# Nanobody variants at the surface of PemK

The surface this nanobody (VHH) covers on the growth inhibitor PemK, from Actinomycetes, consists of several strands and their adjoining loops. It offers hydrophobic side chains and exposed backbone, interspersed with acidic and basic residues. All structures and binding effects described here come from computational prediction, not from measurement.

Target sequence: MNRGEIWTVAGSVYATKPRPAVIVQDDLFDATTSVTVAPISSALLDAPLMRIRIAGGDGRLSGLDHDSDVMIDKLTTVRRSNVHARVGRLTAEQVVEVERAMMAFLGLAR

Starting nanobody sequence: QVQLQESGGGLVQPGGSLRLSCAASGFTFSKYIMSWVRQAPGEGREWVSSITKRGTYSWYADSVKGRFTIARDNVKNTLYLLMDSLKSDDTAVYYCAKISMDDVGGVAYYWGQGTQVTVSS

Numbering is sequential along each chain and follows no antibody scheme. In the starting model, the binder's I33, W47, S50, W59, I99 and M101 gather around the target strand running from H84 to R89. CDR2 also meets the target loop containing D58 and D65, while CDR3 reaches target T8, K17 to R19, S42 and H66. Each mutant is ranked against its parent, the best design up to that point.

## CDR3 and the neighbouring loops

M101K, applied to the starting design, yields a binder predicted to be looser. In the parent, M101 rests against target L64, D65 and V87, whereas the mutant cannot be placed with confidence. Lysine probably brings an unwelcome charge to a partly hydrophobic site.

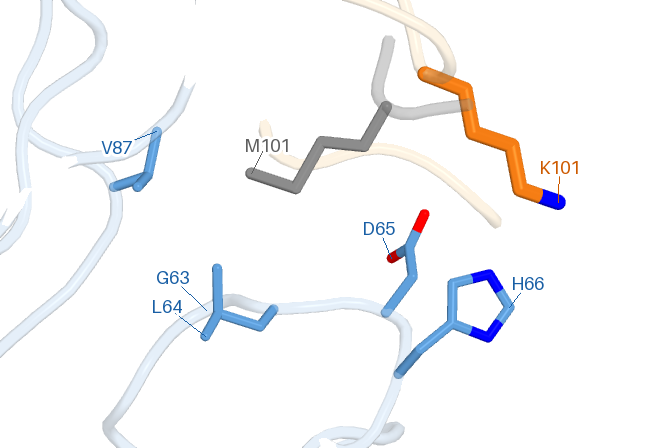
M101K beside target L64, D65 and V87, with the old side chain in gray, the new one in orange and target residues in blue. Only one of the repeated predictions is pictured each time, with dashes for its possible hydrogen bonds; a bond that most other predictions lack is treated as absent in the text.

T56E/Y109K seems, in the model, to hurt binding. T56 has no steady target contact, but Y109 hydrogen-bonds to target T8 and lies against T8 and P18. Loss of the tyrosine is the likelier cause, although the mutant has no reliable pose and neither mutation is tested alone.

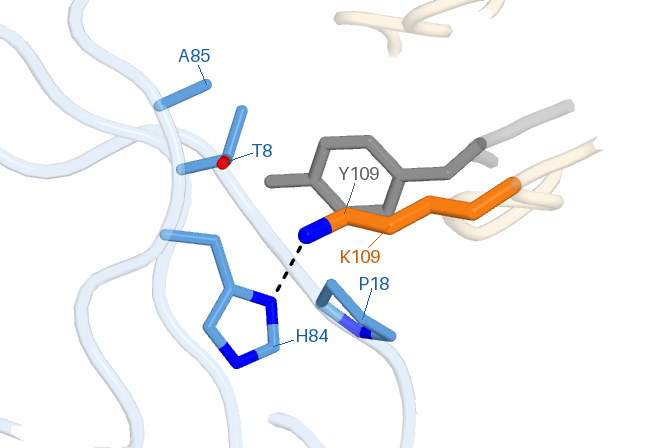
Y109K with target T8, P18, H84 and A85.

The K53R/V107L mutant's affinity is estimated to be lower than the parent's. K53 forms a salt bridge with target D65, and V107 sits among target T8, P18 and R19, pairing its backbone with that of P18. Both mutations preserve chemical class, yet the binding mode becomes uncertain, which suggests that shape matters at one site or both.

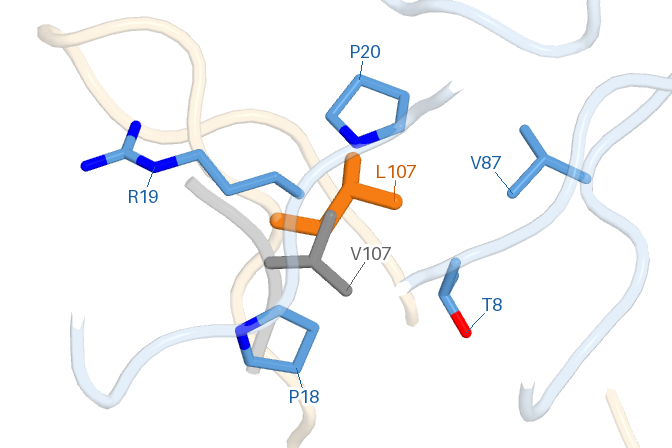
V107L among target T8, P18, R19 and P20.

G105V yields a looser predicted binder, with no well-defined placement. The parent's G105 makes a backbone hydrogen bond to target S42. Branched valine may crowd the loop or disfavor a backbone conformation that glycine adopts easily.

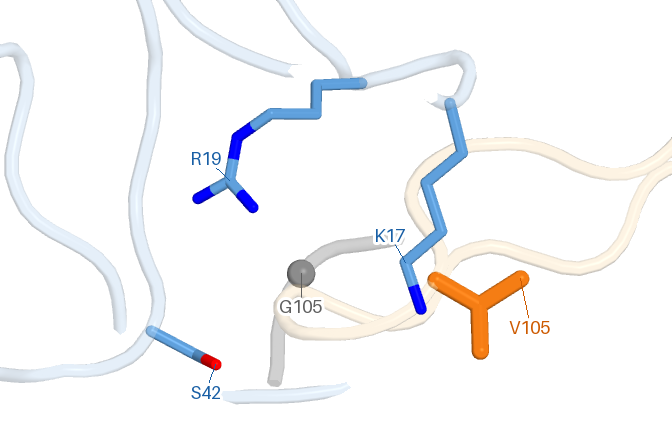
G105V near target K17, R19 and S42.

I33D/D102R appears to hurt computed binding. In the parent, I33 contacts target G63 and V87, and D102 pairs with target K17. The mutant gives no dependable pose. Either a carboxylate beside the valine or an arginine beside the lysine could be responsible.

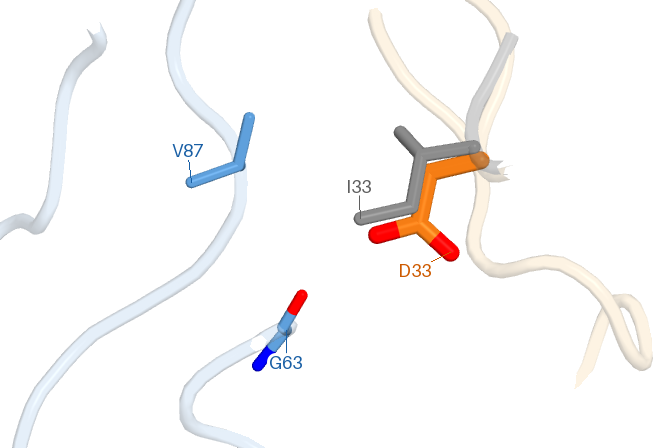
I33D facing target G63 and V87.

The D102N mutant's affinity is estimated to be higher than the parent's. The salt bridge to target K17 disappears and N102 finds no steady partner, while binder W59 gains packing against target L61 and R89. The local contacts do not explain the improvement, but this salt bridge appears dispensable. D102N is carried forward.

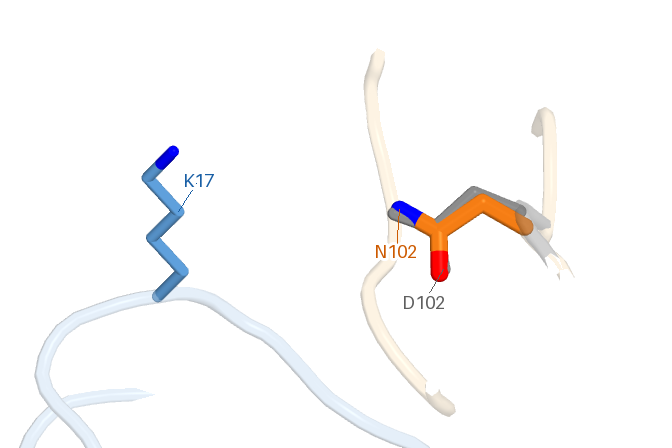
D102N next to target K17.

## The target strand around R86 and the flanking loops

S50I yields a binder predicted to be far looser. The small hydroxyl of S50 hydrogen-bonds to the backbone of target R86. Isoleucine cannot make that bond and adds bulk close to the strand, which may be why no convincing complex emerges.

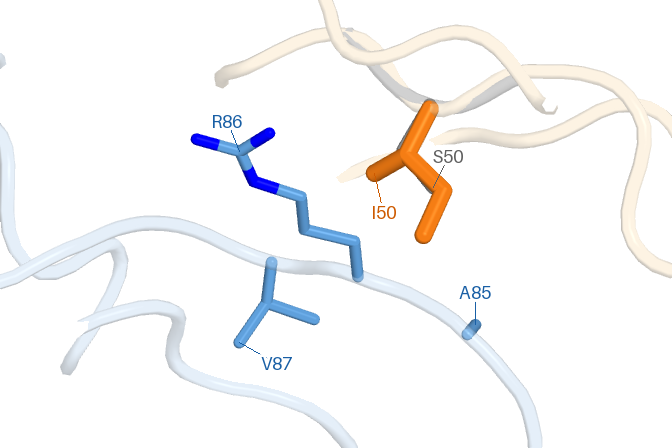
S50I against target A85, R86 and V87.

D103P/A108D seems to help modelled binding. P103 keeps the backbone hydrogen bond to target S42 and replaces a hydrogen bond to target H66 with packing. A108 has no steady contact, whereas D108 forms a salt bridge with target K17. The new charge pair, a stiffer loop or both could account for the gain, and both mutations enter the parent.

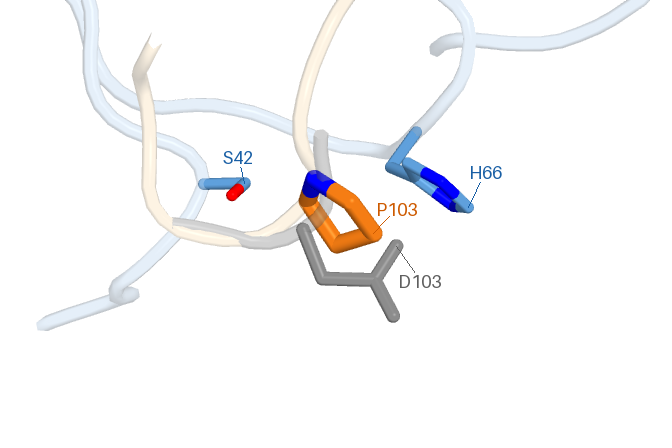
D103P with target S42 and H66.

The W59E mutant's affinity is estimated to be far lower than the parent's. W59 spreads across target L61 and R86 to R89, and the mutant has no trustworthy pose. Despite the two target arginines nearby, a negative charge seems a poor substitute for the broad indole ring.

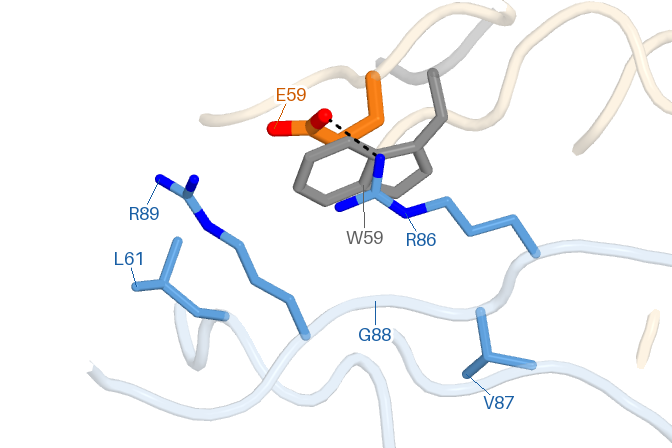
W59E over target L61 and R86 to R89.

T52N/N102D yields a tighter predicted binder. T52 has no steady contact, and N52 only grazes target G59. N102 brushes target K17 and S42, while the restored D102 has no lasting partner. Elsewhere, binder D108 gains packing against target K17, and Y109 loses its packing against target T8. These small shifts do not clearly explain the result, but they caution against treating asparagine at 102 as inherently better. Both mutations are kept.

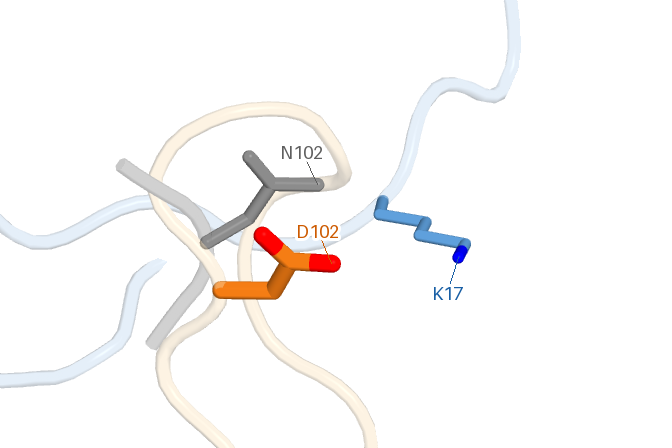
N102D near target K17.

## CDR2 and the target loop from D58 to D65

N52Y/T56R seems to hurt predicted binding severely. Y52 trades a light touch on target G59 for packing against G63, and R56 skims G59 much as threonine does. Binder M101 gains contact with target D65, but W59 loses target V87. The larger side chains may disturb how CDR2 sits on the strand.

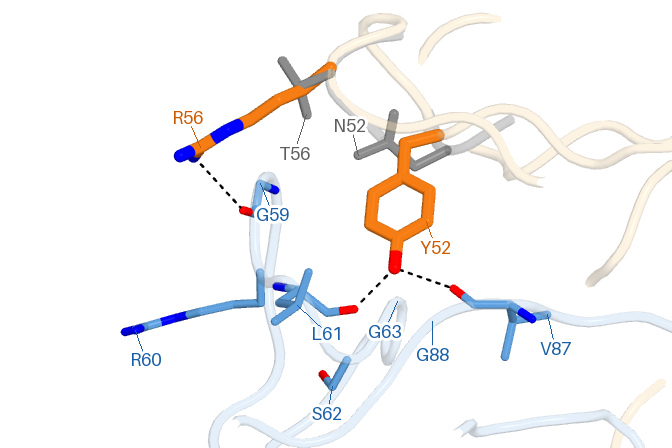
N52Y/T56R alongside target G59 to G63, V87 and G88.

The R54H/M101V mutant's affinity is estimated to be below the parent's. H54 still lies against target D58 but lacks the arginine's salt bridge, while V101 retains the methionine's contacts with target P20 and V87. Binder I99 gains packing with target V87, and D108 loses packing with target K17. The missing salt bridge is a plausible cause, though it is not isolated.

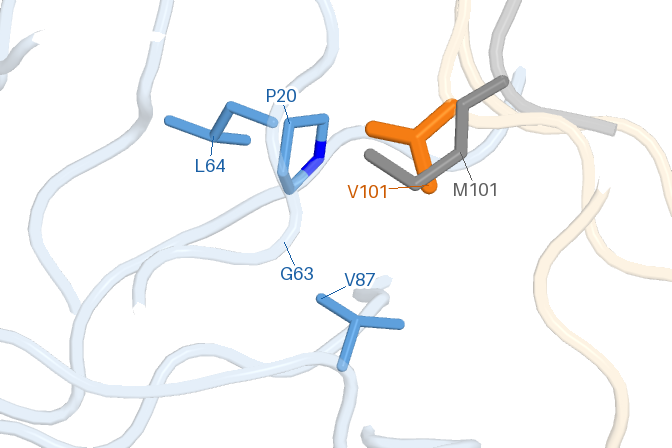
M101V with target P20, G63, L64 and V87.

I33R/D102E yields a binder expected to be far looser, and its position on the target is unresolved. In the parent, I33 leans on target V87 and D102 has no steady contact. A long, charged side chain at the hydrophobic contact is the more likely problem, consistent with the mutant containing I33D.

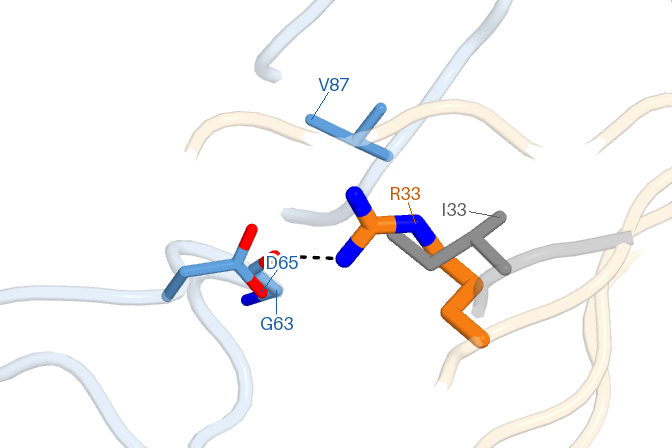
I33R near target G63, D65 and V87.

K53H/Y57E appears to hurt modelled binding greatly. The salt bridges from K53 to target D58 and D65 give way to packing and a hydrogen bond between H53 and the backbone of target G59. Y57 covers target R60 and L61, whereas E57 pairs with target R89, and binder W59 loses both L61 and R89. The new contacts apparently fail to repay the lost charge pairs and aromatic packing.

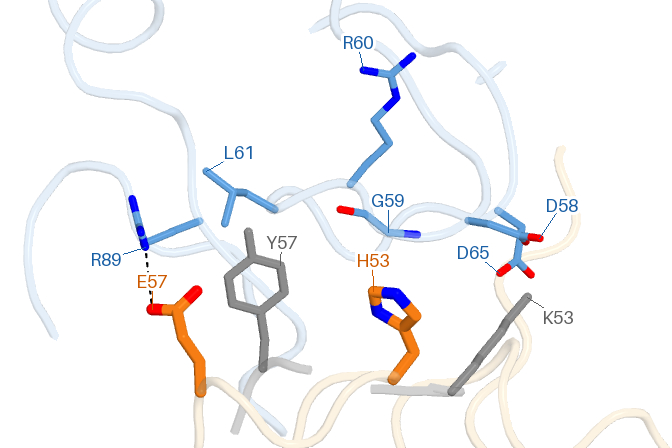
K53H/Y57E with target D58 to L61, D65 and R89.

## Aromatic and aliphatic contacts across the strands

The D108I/Y109F mutant's affinity is estimated to be far below the parent's, and no clear pose is obtained. D108 pairs with target K17, while Y109 hydrogen-bonds to target T8 and H84 and rests on P18 and H84. The mutations remove a carboxylate and a hydroxyl together, suggesting that hydrophobic surface alone is insufficient here.

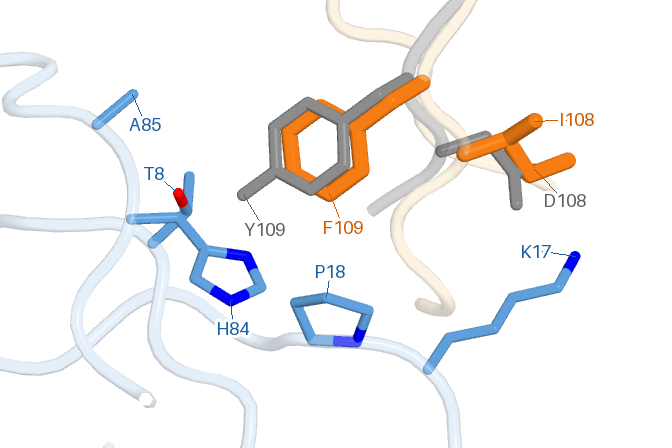
D108I/Y109F beside target T8, K17, P18 and H84.

W59I/G106W yields a far looser predicted binder whose placement is uncertain. Isoleucine is unlikely to span target L61 and R86 to R89 as W59 does. G106 makes only glancing contact with target P18, but tryptophan there could crowd or reshape CDR3, so either mutation may contribute.

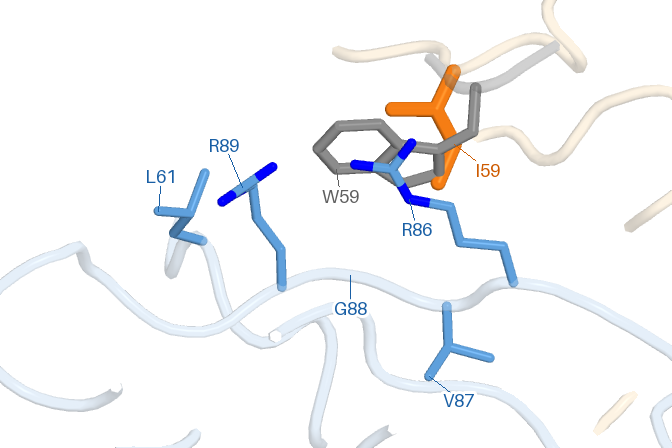
W59I over target L61 and R86 to R89.

W59N/P103N seems to hurt computed binding. The pose shifts, and N59 leaves the tryptophan's site to touch target W7 and hydrogen-bond to the backbone of V83 and H84. N103 hydrogen-bonds to target S42 and H66, which P103 only brushes in this parent. Binder S50, Y57 and V104 also gain contacts, but framework W47 loses its packing against target W7, A85 and R86. The additions apparently do not offset the contacts lost at the two tryptophan positions.

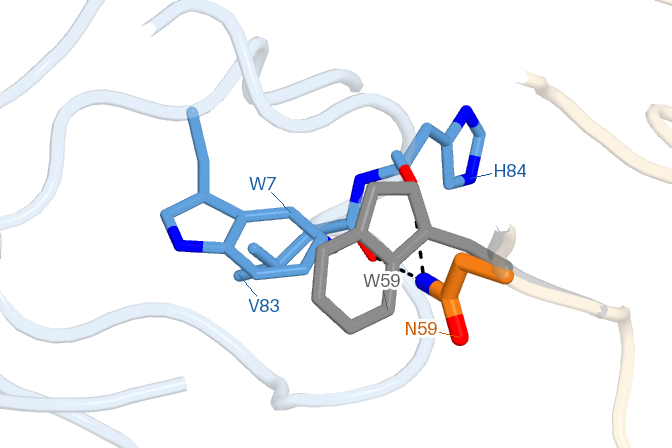
W59N with target W7, V83 and H84.

The I33M/Y109M mutant's affinity is estimated to be much lower than the parent's, with no reliable model of the complex. In the parent, I33 meets target V87, and Y109 engages target T8, P18 and H84. Methionine is hydrophobic too, but probably cannot stand in for the branched shape of one, the ring and hydroxyl of the other, or both.

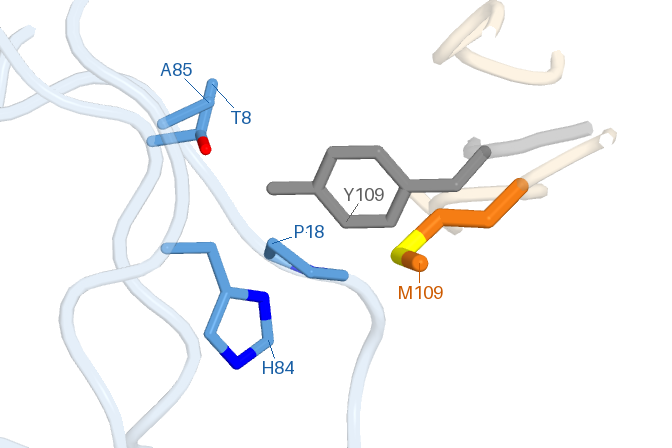
Y109M beside target T8, P18, H84 and A85.

I99M/V107I yields a binder predicted to be much looser. I99 lightly touches target T8, A85 and V87, whereas M99 packs against T8 and V87. I107 keeps the valine's contacts with target T8 and P18, including the backbone hydrogen bond, but exchanges R19 for P20. Binder M101 also gains target D65. The contacts do not explain so large a loss, though strain from added bulk is possible.

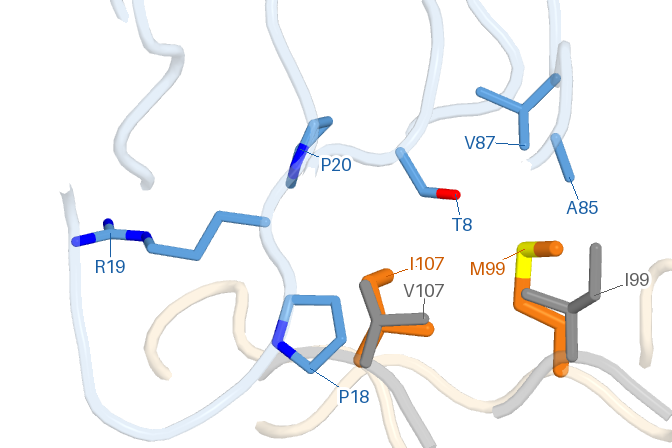
I99M/V107I among target T8, P18 to P20, A85 and V87.

## The whole interface

The best design of the series is the T52N/N102D mutant. Because position 102 returns to aspartate, it differs from the start by T52N/D103P/A108D. Its predicted binding is far better than that of the start, and its interface is modelled with moderate confidence.

Final nanobody sequence: QVQLQESGGGLVQPGGSLRLSCAASGFTFSKYIMSWVRQAPGEGREWVSSINKRGTYSWYADSVKGRFTIARDNVKNTLYLLMDSLKSDDTAVYYCAKISMDPVGGVDYYWGQGTQVTVSS

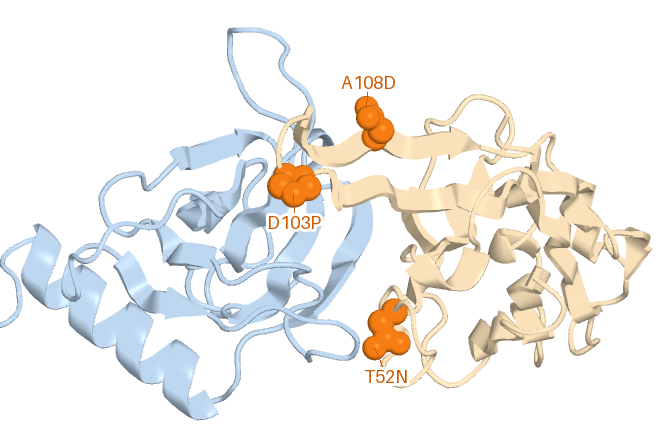
The final complex, with the target in pale blue, the binder in pale orange and the T52N/D103P/A108D side chains as orange spheres.

The predictions favor a binder that covers the target strand around V87 with closely fitted hydrophobic side chains: tryptophans at 47 and 59, isoleucine at 33 and a nonpolar residue such as methionine at 101. Among them, the small S50 bonds to the target backbone. In CDR3 they favor glycine at 105, valine at 107 against target P18, and tyrosine at 109 bonding to target T8 and H84.

Around this core, the preferred design matches charges, with K53 and R54 facing the acidic target residues D58 and D65, and D108 facing target K17. Its Y57 covers target R60 and L61. N52, P103 and D108 belong to favored mutants, but, like most of these preferences, they are supported only by paired mutations.

Single mutations give the clearest predicted liabilities: a bulky nonpolar residue at 50, an acid at 59, lysine at 101 and valine at 105. The paired mutants further argue against charge at 33, replacing Y109, giving up the CDR2 salt bridges, and adding bulk at 52 and 56 or at 99 and 107, even where new contacts appear.